Interviewer: A tryptophan sits on a strand beside a patch of aspartates in our target, the DUF559 domain-containing protein from Caulobacter sp. NIBR1757.

The target reads: MSPPEVLLWSRLKRLRAQGFHFRRQTPFRGYYLDFVCFSRRLVVEVDGGQHAEDEAARHDAVRDAVLRREGFQVLRFWAGTVMGQPSEVMDAIADALARRPALRAPP

The starting minibinder reads: MRFRVIARRRGGRTLFYILDPNGDPVYVLASDASLEAVAEFFRTGDFSRLPEKYRRPYRRAYRRLRALER

Co-folded model of the target and the binder:
């Protein structure tokens, strides 16, 4: 994992105390997800590629469409934002989790 | 599908949220640029008003969002 991914993972693990279980580098539907909370269908991605060009952007858009069709929200942060404003990134993730219904919704 | 840009101040920092039509964030960005400049960029693809350090990441985000508008 890259440094911004290492930093983000260390913070995401702490959300387990609040009932939010993230998995890292998780295979799903033929793709690998940086971080995913399945119970809230939230994918968090760190976008850090300097070399990623139009081809990578198109591939990511297809993947995002597949995930969105499955009911997932894909939330991206740039590596510089993760490294520079980690508390603000975590606040945004927590807000997103709070807004999403649990996968096993109450009766 | 149209995306919106809003600014939120958190912890003394300004973050820009790119929202899908349901109001769910799909990108969150830290930037020194004005809300007007960021919003115009995501509307037009013109990054000339953005600080240089943000131009490549914003351009990539724009292309992803345009690909999703189908």

How do they meet?

Designer: The binder's third strand pairs with the target backbone at R76, near that tryptophan, W78, while arginines on its second helix reach target D47, D54 and D60. All structures here, and every verdict on binding, are computed rather than measured.

Interviewer: Each variant alters the incumbent, the best binder so far. What does Y62L do, at a second-helix position with no stable target contact?

Designer: Predicted binding is about the same. Leucine finds no partner either, so we keep the start.

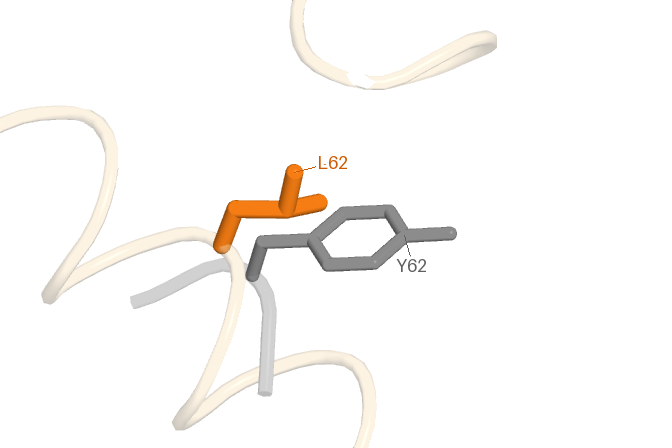
Y62L, with the old side chain gray and the new orange; target residues, blue in other close-ups, are too distant to appear. In every panel, a dashed line is a polar contact in that particular model; the text counts only contacts that most of the models share.

Interviewer: And P25L/Y27F/L29A? Binder P25 hydrogen-bonds through its backbone to target Q73, Y27 lies against target R76, and L29 grazes target W78 and T81.

Designer: The modelled interaction holds level, and the start stays. L25 adds target L75 and A92, while F27 and A29 meet target W78. Contacts lost by binder Y17 and A30 may offset these gains.

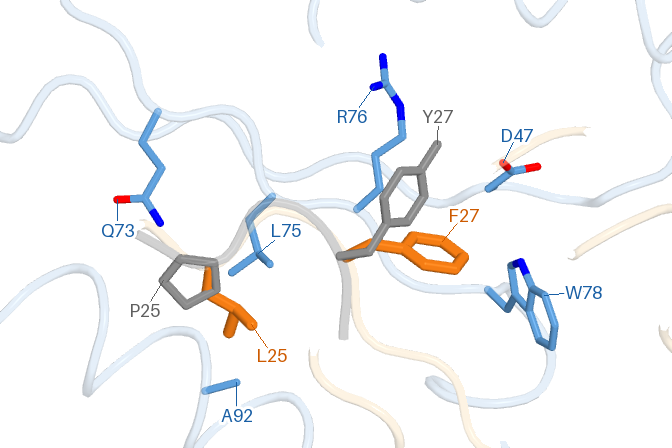
Y27F and P25L near target Q73, L75, R76, W78 and A92.

Interviewer: What about Y58F, another second-helix tyrosine without a lasting contact?

Designer: It is predicted to strengthen binding and becomes the incumbent. F58 has no steady partner either, and although binder R64 now rests against target D47, the contacts don't really explain the gain.

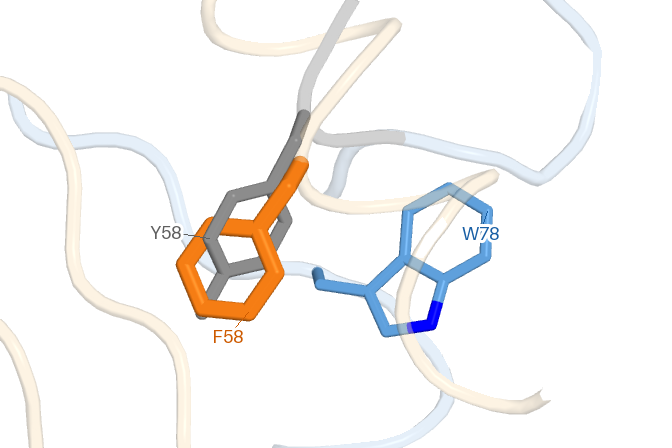
Y58F beside target W78.

Interviewer: Take R8G/L15I/P25W. Binder R8 forms a salt bridge with target D95, L15 touches target E88, and P25 leads into the pairing strand.

Designer: Predicted binding is far weaker, with no reliable placement of the binder. Glycine may loosen the first strand, or tryptophan may crowd the interface, but the effects can't be separated.

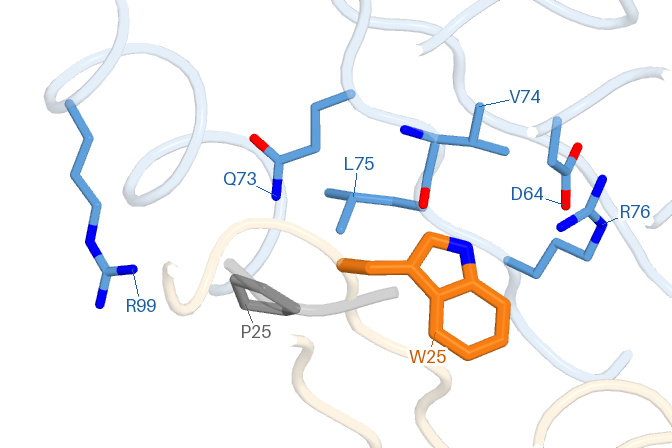
P25W near target Q73, V74, L75 and R99.

Interviewer: And R13Q, where the second strand meets target Q85?

Designer: The prediction hardly moves, so R13 stays. Glutamine keeps that contact, suggesting it needs no charge.

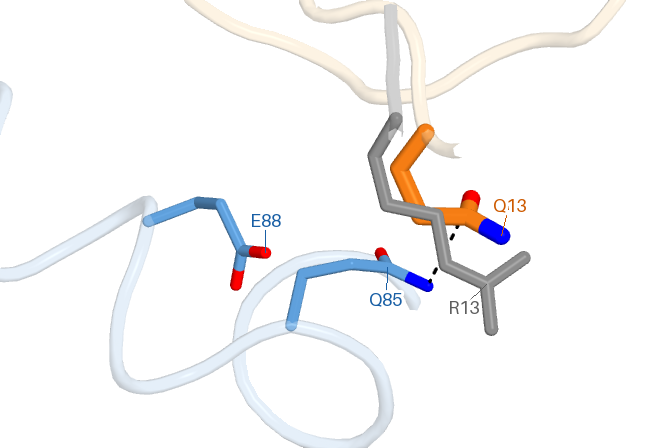
R13Q with target Q85 and E88.

Interviewer: What of R63K, at the helix's salt bridge to target D54?

Designer: Predicted binding is much the same. Lysine preserves the bridge, so either positive side chain seems adequate. The incumbent stands.

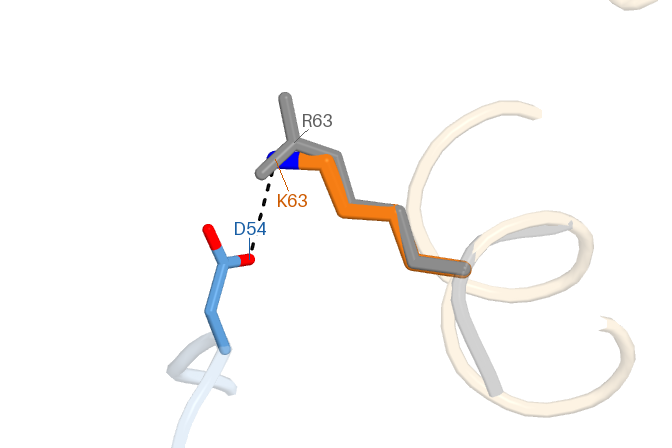
R63K beside target D54.

Interviewer: How about Y17E/G23F/V26P? Binder Y17 contacts target A92, G23 brushes target R99, and V26 pairs backbone to backbone with target R76.

Designer: The modelled interaction gets far weaker, and no convincing complex emerges. Proline lacks the amide hydrogen used in strand pairing, making it a suspect, though the other swaps could contribute.

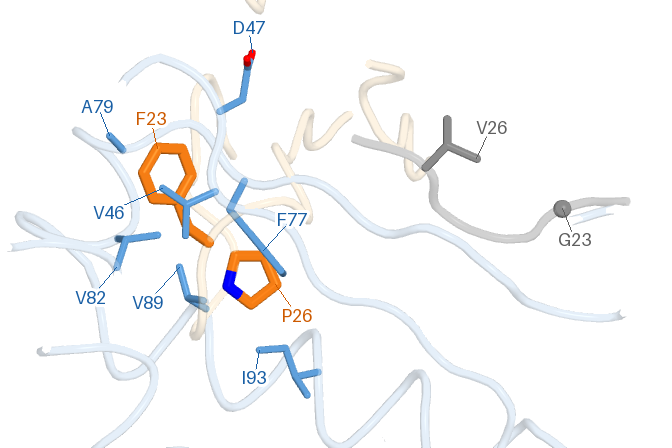
V26P and G23F laid onto the earlier design's pose, with target V46, D47, F77 and A79.

Interviewer: And L15A/D20Y/Y27Q? Binder L15 leans on target E88, D20 skims target R68, and Y27 now hydrogen-bonds to target D47 while touching R76.

Designer: Together they are predicted to diminish binding sharply, leaving the binder's position uncertain. Shrinking two strand side chains may remove needed packing, but no single swap can be blamed.

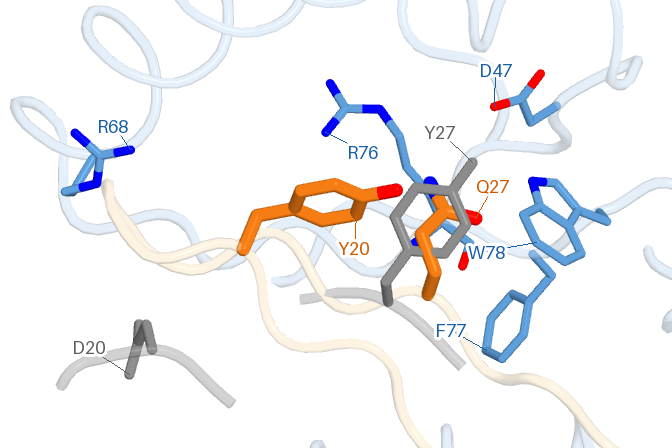
Y27Q and D20Y near target D47, R68, R76 and W78.

Interviewer: What about V28W/A30N/R64H? Binder V28 pairs with target R76 and touches F77, A30 meets target T81 and Q85, and R64 bridges target D47 and D60.

Designer: Predicted binding is much weaker, with no trustworthy arrangement. Larger side chains may obstruct the strand pairing, and mostly neutral histidine probably suits the aspartates poorly.

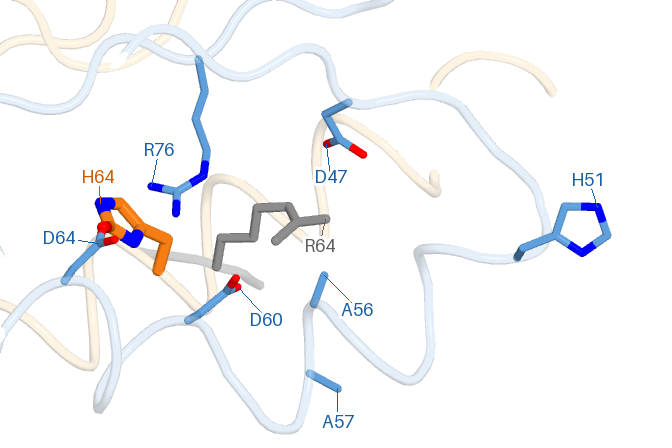
R64H among target D47, D60, D64 and R76.

Interviewer: Consider P25N/V28K/R60P. Binder P25 and V28 hold the target's strand, while R60 bridges target D47 and contacts A52 and W78.

Designer: This is predicted to weaken binding greatly, and the binder has no dependable placement. Proline could distort the helix, and lysine could bury a charge beside target F77.

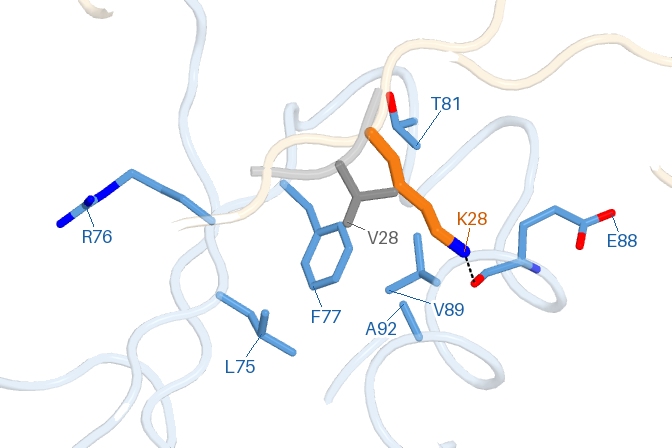
V28K near target L75, F77, V89 and A92.

Interviewer: And R8A/Y27W/A67L? Binder R8 pairs with target D95, Y27 bonds to target D47, and helical A67 just reaches target A57 and A61.

Designer: The modelled interaction gets weaker. L67 settles against target A57, R58 and A61, but the salt bridge at position 8 and the hydrogen bond at 27 disappear, perhaps outweighing that packing.

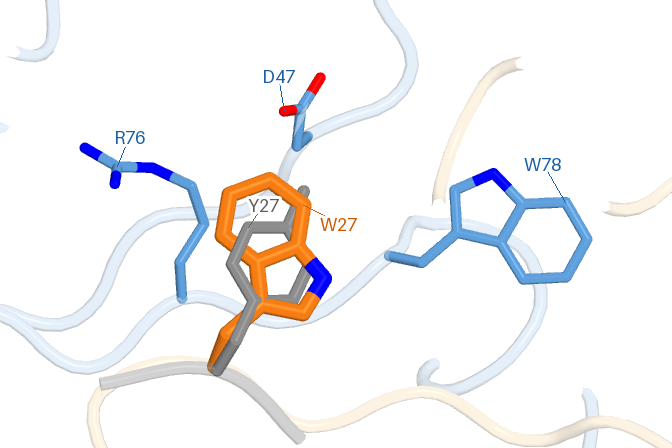
Y27W with target D47, R76 and W78.

Interviewer: What does L68M do, where the helix end touches target A61?

Designer: Predicted binding stays level. Methionine contacts target R68 instead, apparently an even trade, and L68 remains.

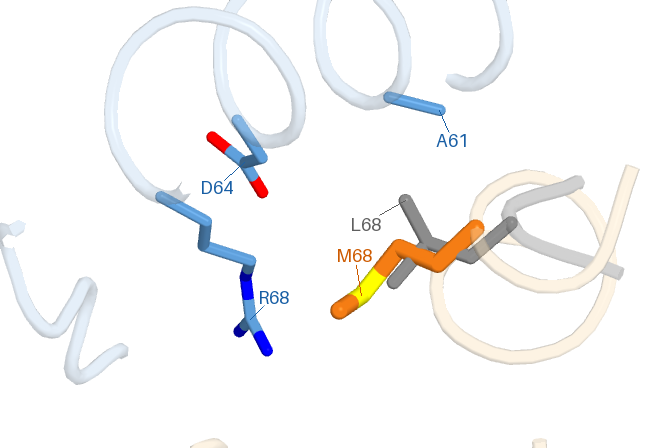
L68M near target A61, D64 and R68.

Interviewer: And M1Q? The binder's first residue lies against target R68.

Designer: There is little predicted change. The contact vanishes, so it looks dispensable, but the swap isn't carried forward.

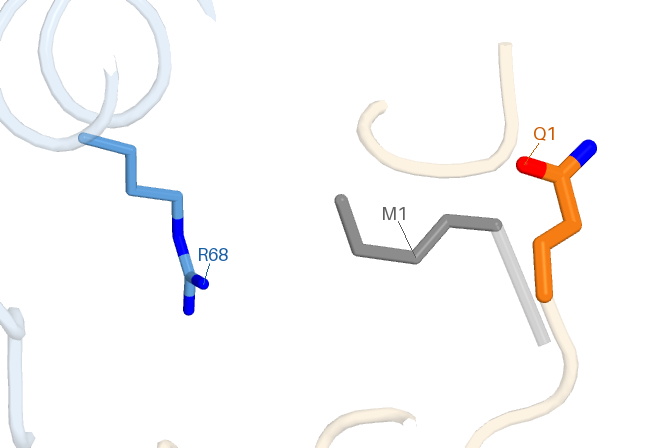
M1Q beside target R68.

Interviewer: How about L29F/R60Y/R64K? Binder L29 only grazes target W78 and T81. Both arginines bridge target D47, and R64 also bridges target D60.

Designer: Predicted binding is far stronger, making this the incumbent. F29 lies against target W78, and binder Y27, Y54 and F58 join it. Y60 fits among target D47, A52, A57 and D60, hydrogen-bonding to the last, while K64 bridges target D64. An aromatic cluster burying the tryptophan plausibly helps, though this variant alone can't divide the credit.

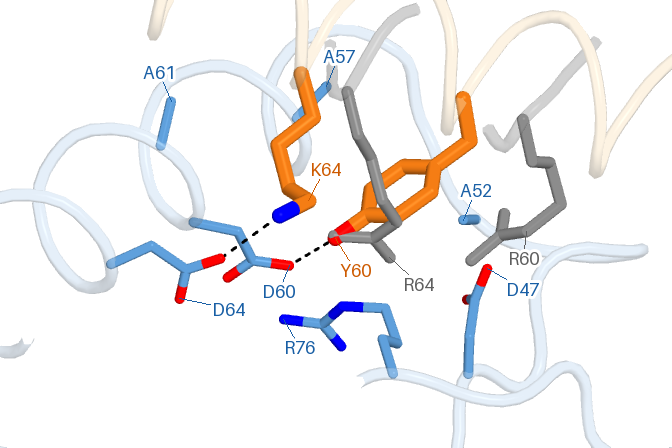
R60Y and R64K among target D47, A52, A57, D60, D64 and R76.

Interviewer: What about P25V/Y27F/F29L? Binder P25 bonds to target Q73, and both rings touch target W78, with Y27 also on R76.

Designer: The modelled interaction gets much weaker. V25 adds target L75 and L29 still reaches target W78, but binder positions 27, 54 and 58 leave that tryptophan. The loss probably reflects the cluster coming apart.

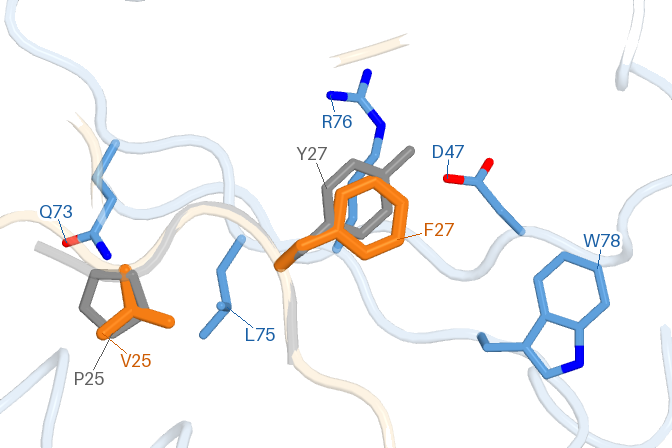
Y27F and P25V near target Q73, L75, R76 and W78.

Interviewer: And P25V/Y27F/K64R, combining those first two swaps with one at the lysine that bridges target D64?

Designer: It is predicted to diminish binding. Yet V25 gains target L75, F27 gains target F77, and R64 bridges target D47, D60 and D64. That arginine also lies near target R63 and R76, so repulsion is possible, but the contacts give no clear explanation.

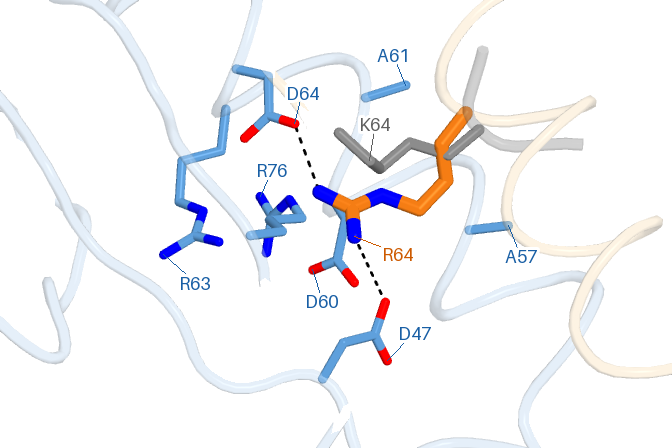
K64R among target D47, D60, R63, D64 and R76.

Interviewer: What does F29L do alone, at that contact with target W78?

Designer: Predicted binding is far weaker. Leucine merely brushes target W78 and T81, binder Y27 leaves the tryptophan, and binder D20 loses its bridge to target R68. This isolates F29 as important, probably because its broad ring covers the indole and supports neighbouring contacts.

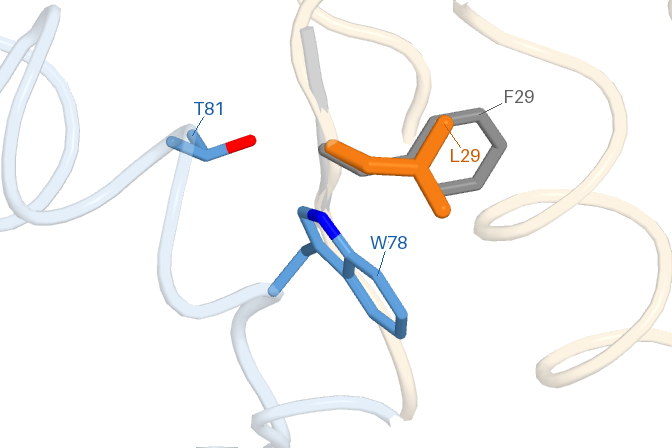
F29L beside target W78 and T81.

Interviewer: And P25V/F29L/K64R, whose old residues meet target Q73, W78 and D64 respectively?

Designer: The combination is predicted to weaken binding greatly. V25 adds target L75, L29 touches target W78 and R64 keeps the bridge, but binder Y54 and F58 lose the tryptophan. Removing F29 could account for much of this.

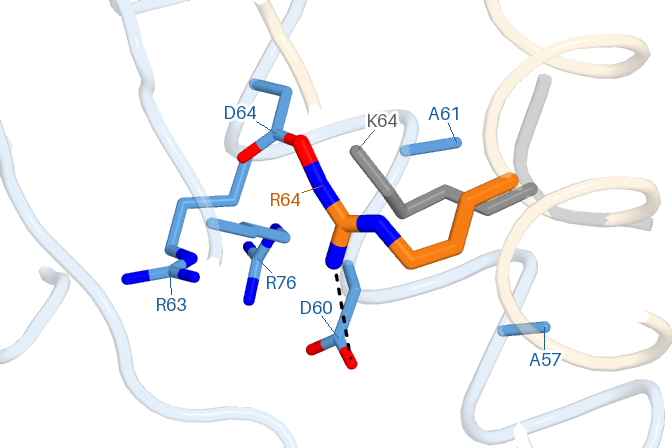
K64R near target D60, R63, D64 and R76.

Interviewer: Which design comes out best overall?

Designer: The one carrying L29F/Y58F/R60Y/R64K, with a confidently modelled interface and far stronger predicted binding than the start.

Its sequence is: MRFRVIARRRGGRTLFYILDPNGDPVYVFASDASLEAVAEFFRTGDFSRLPEKYRRPFRYAYRKLRALER

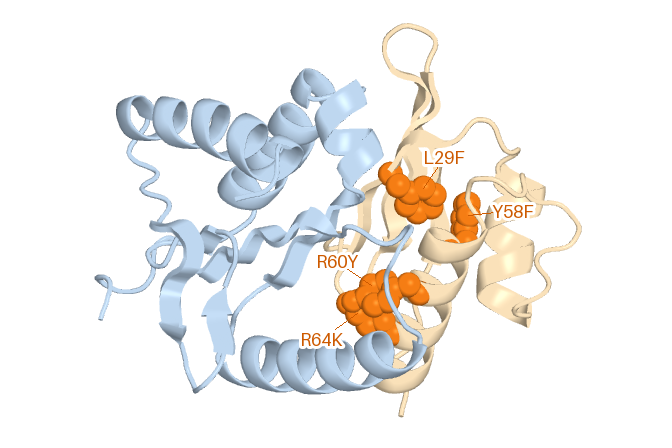
The whole final complex, target pale blue and binder pale orange, with side chains that differ from the start as orange spheres.

Interviewer: So what does this target want from a binder?

Designer: The predictions favor a paired strand with aromatic rings gathered around target W78. Binder V26 and V28 bond to the backbone of target R76, flanked by binder P25 and A30. Phenylalanine at binder position 29 has the clearest support, and phenylalanine also beats tyrosine at 58. Binder Y27, Y54 and P57 complete the cluster.

Facing the aspartates, the favored helix has tyrosine at 60 and lysine at 64, though neither is tested alone, and arginine or lysine at 63. Binder positions 1, 13, 62 and 68 tolerate the swaps tried.

The predictions argue against shrinking F29 and, less certainly because the swaps come in groups, against proline at 26 or 60 and bulk or charge at 28. Extra contacts alone aren't enough: no variant that reaches target L75 from binder position 25 is predicted to boost binding.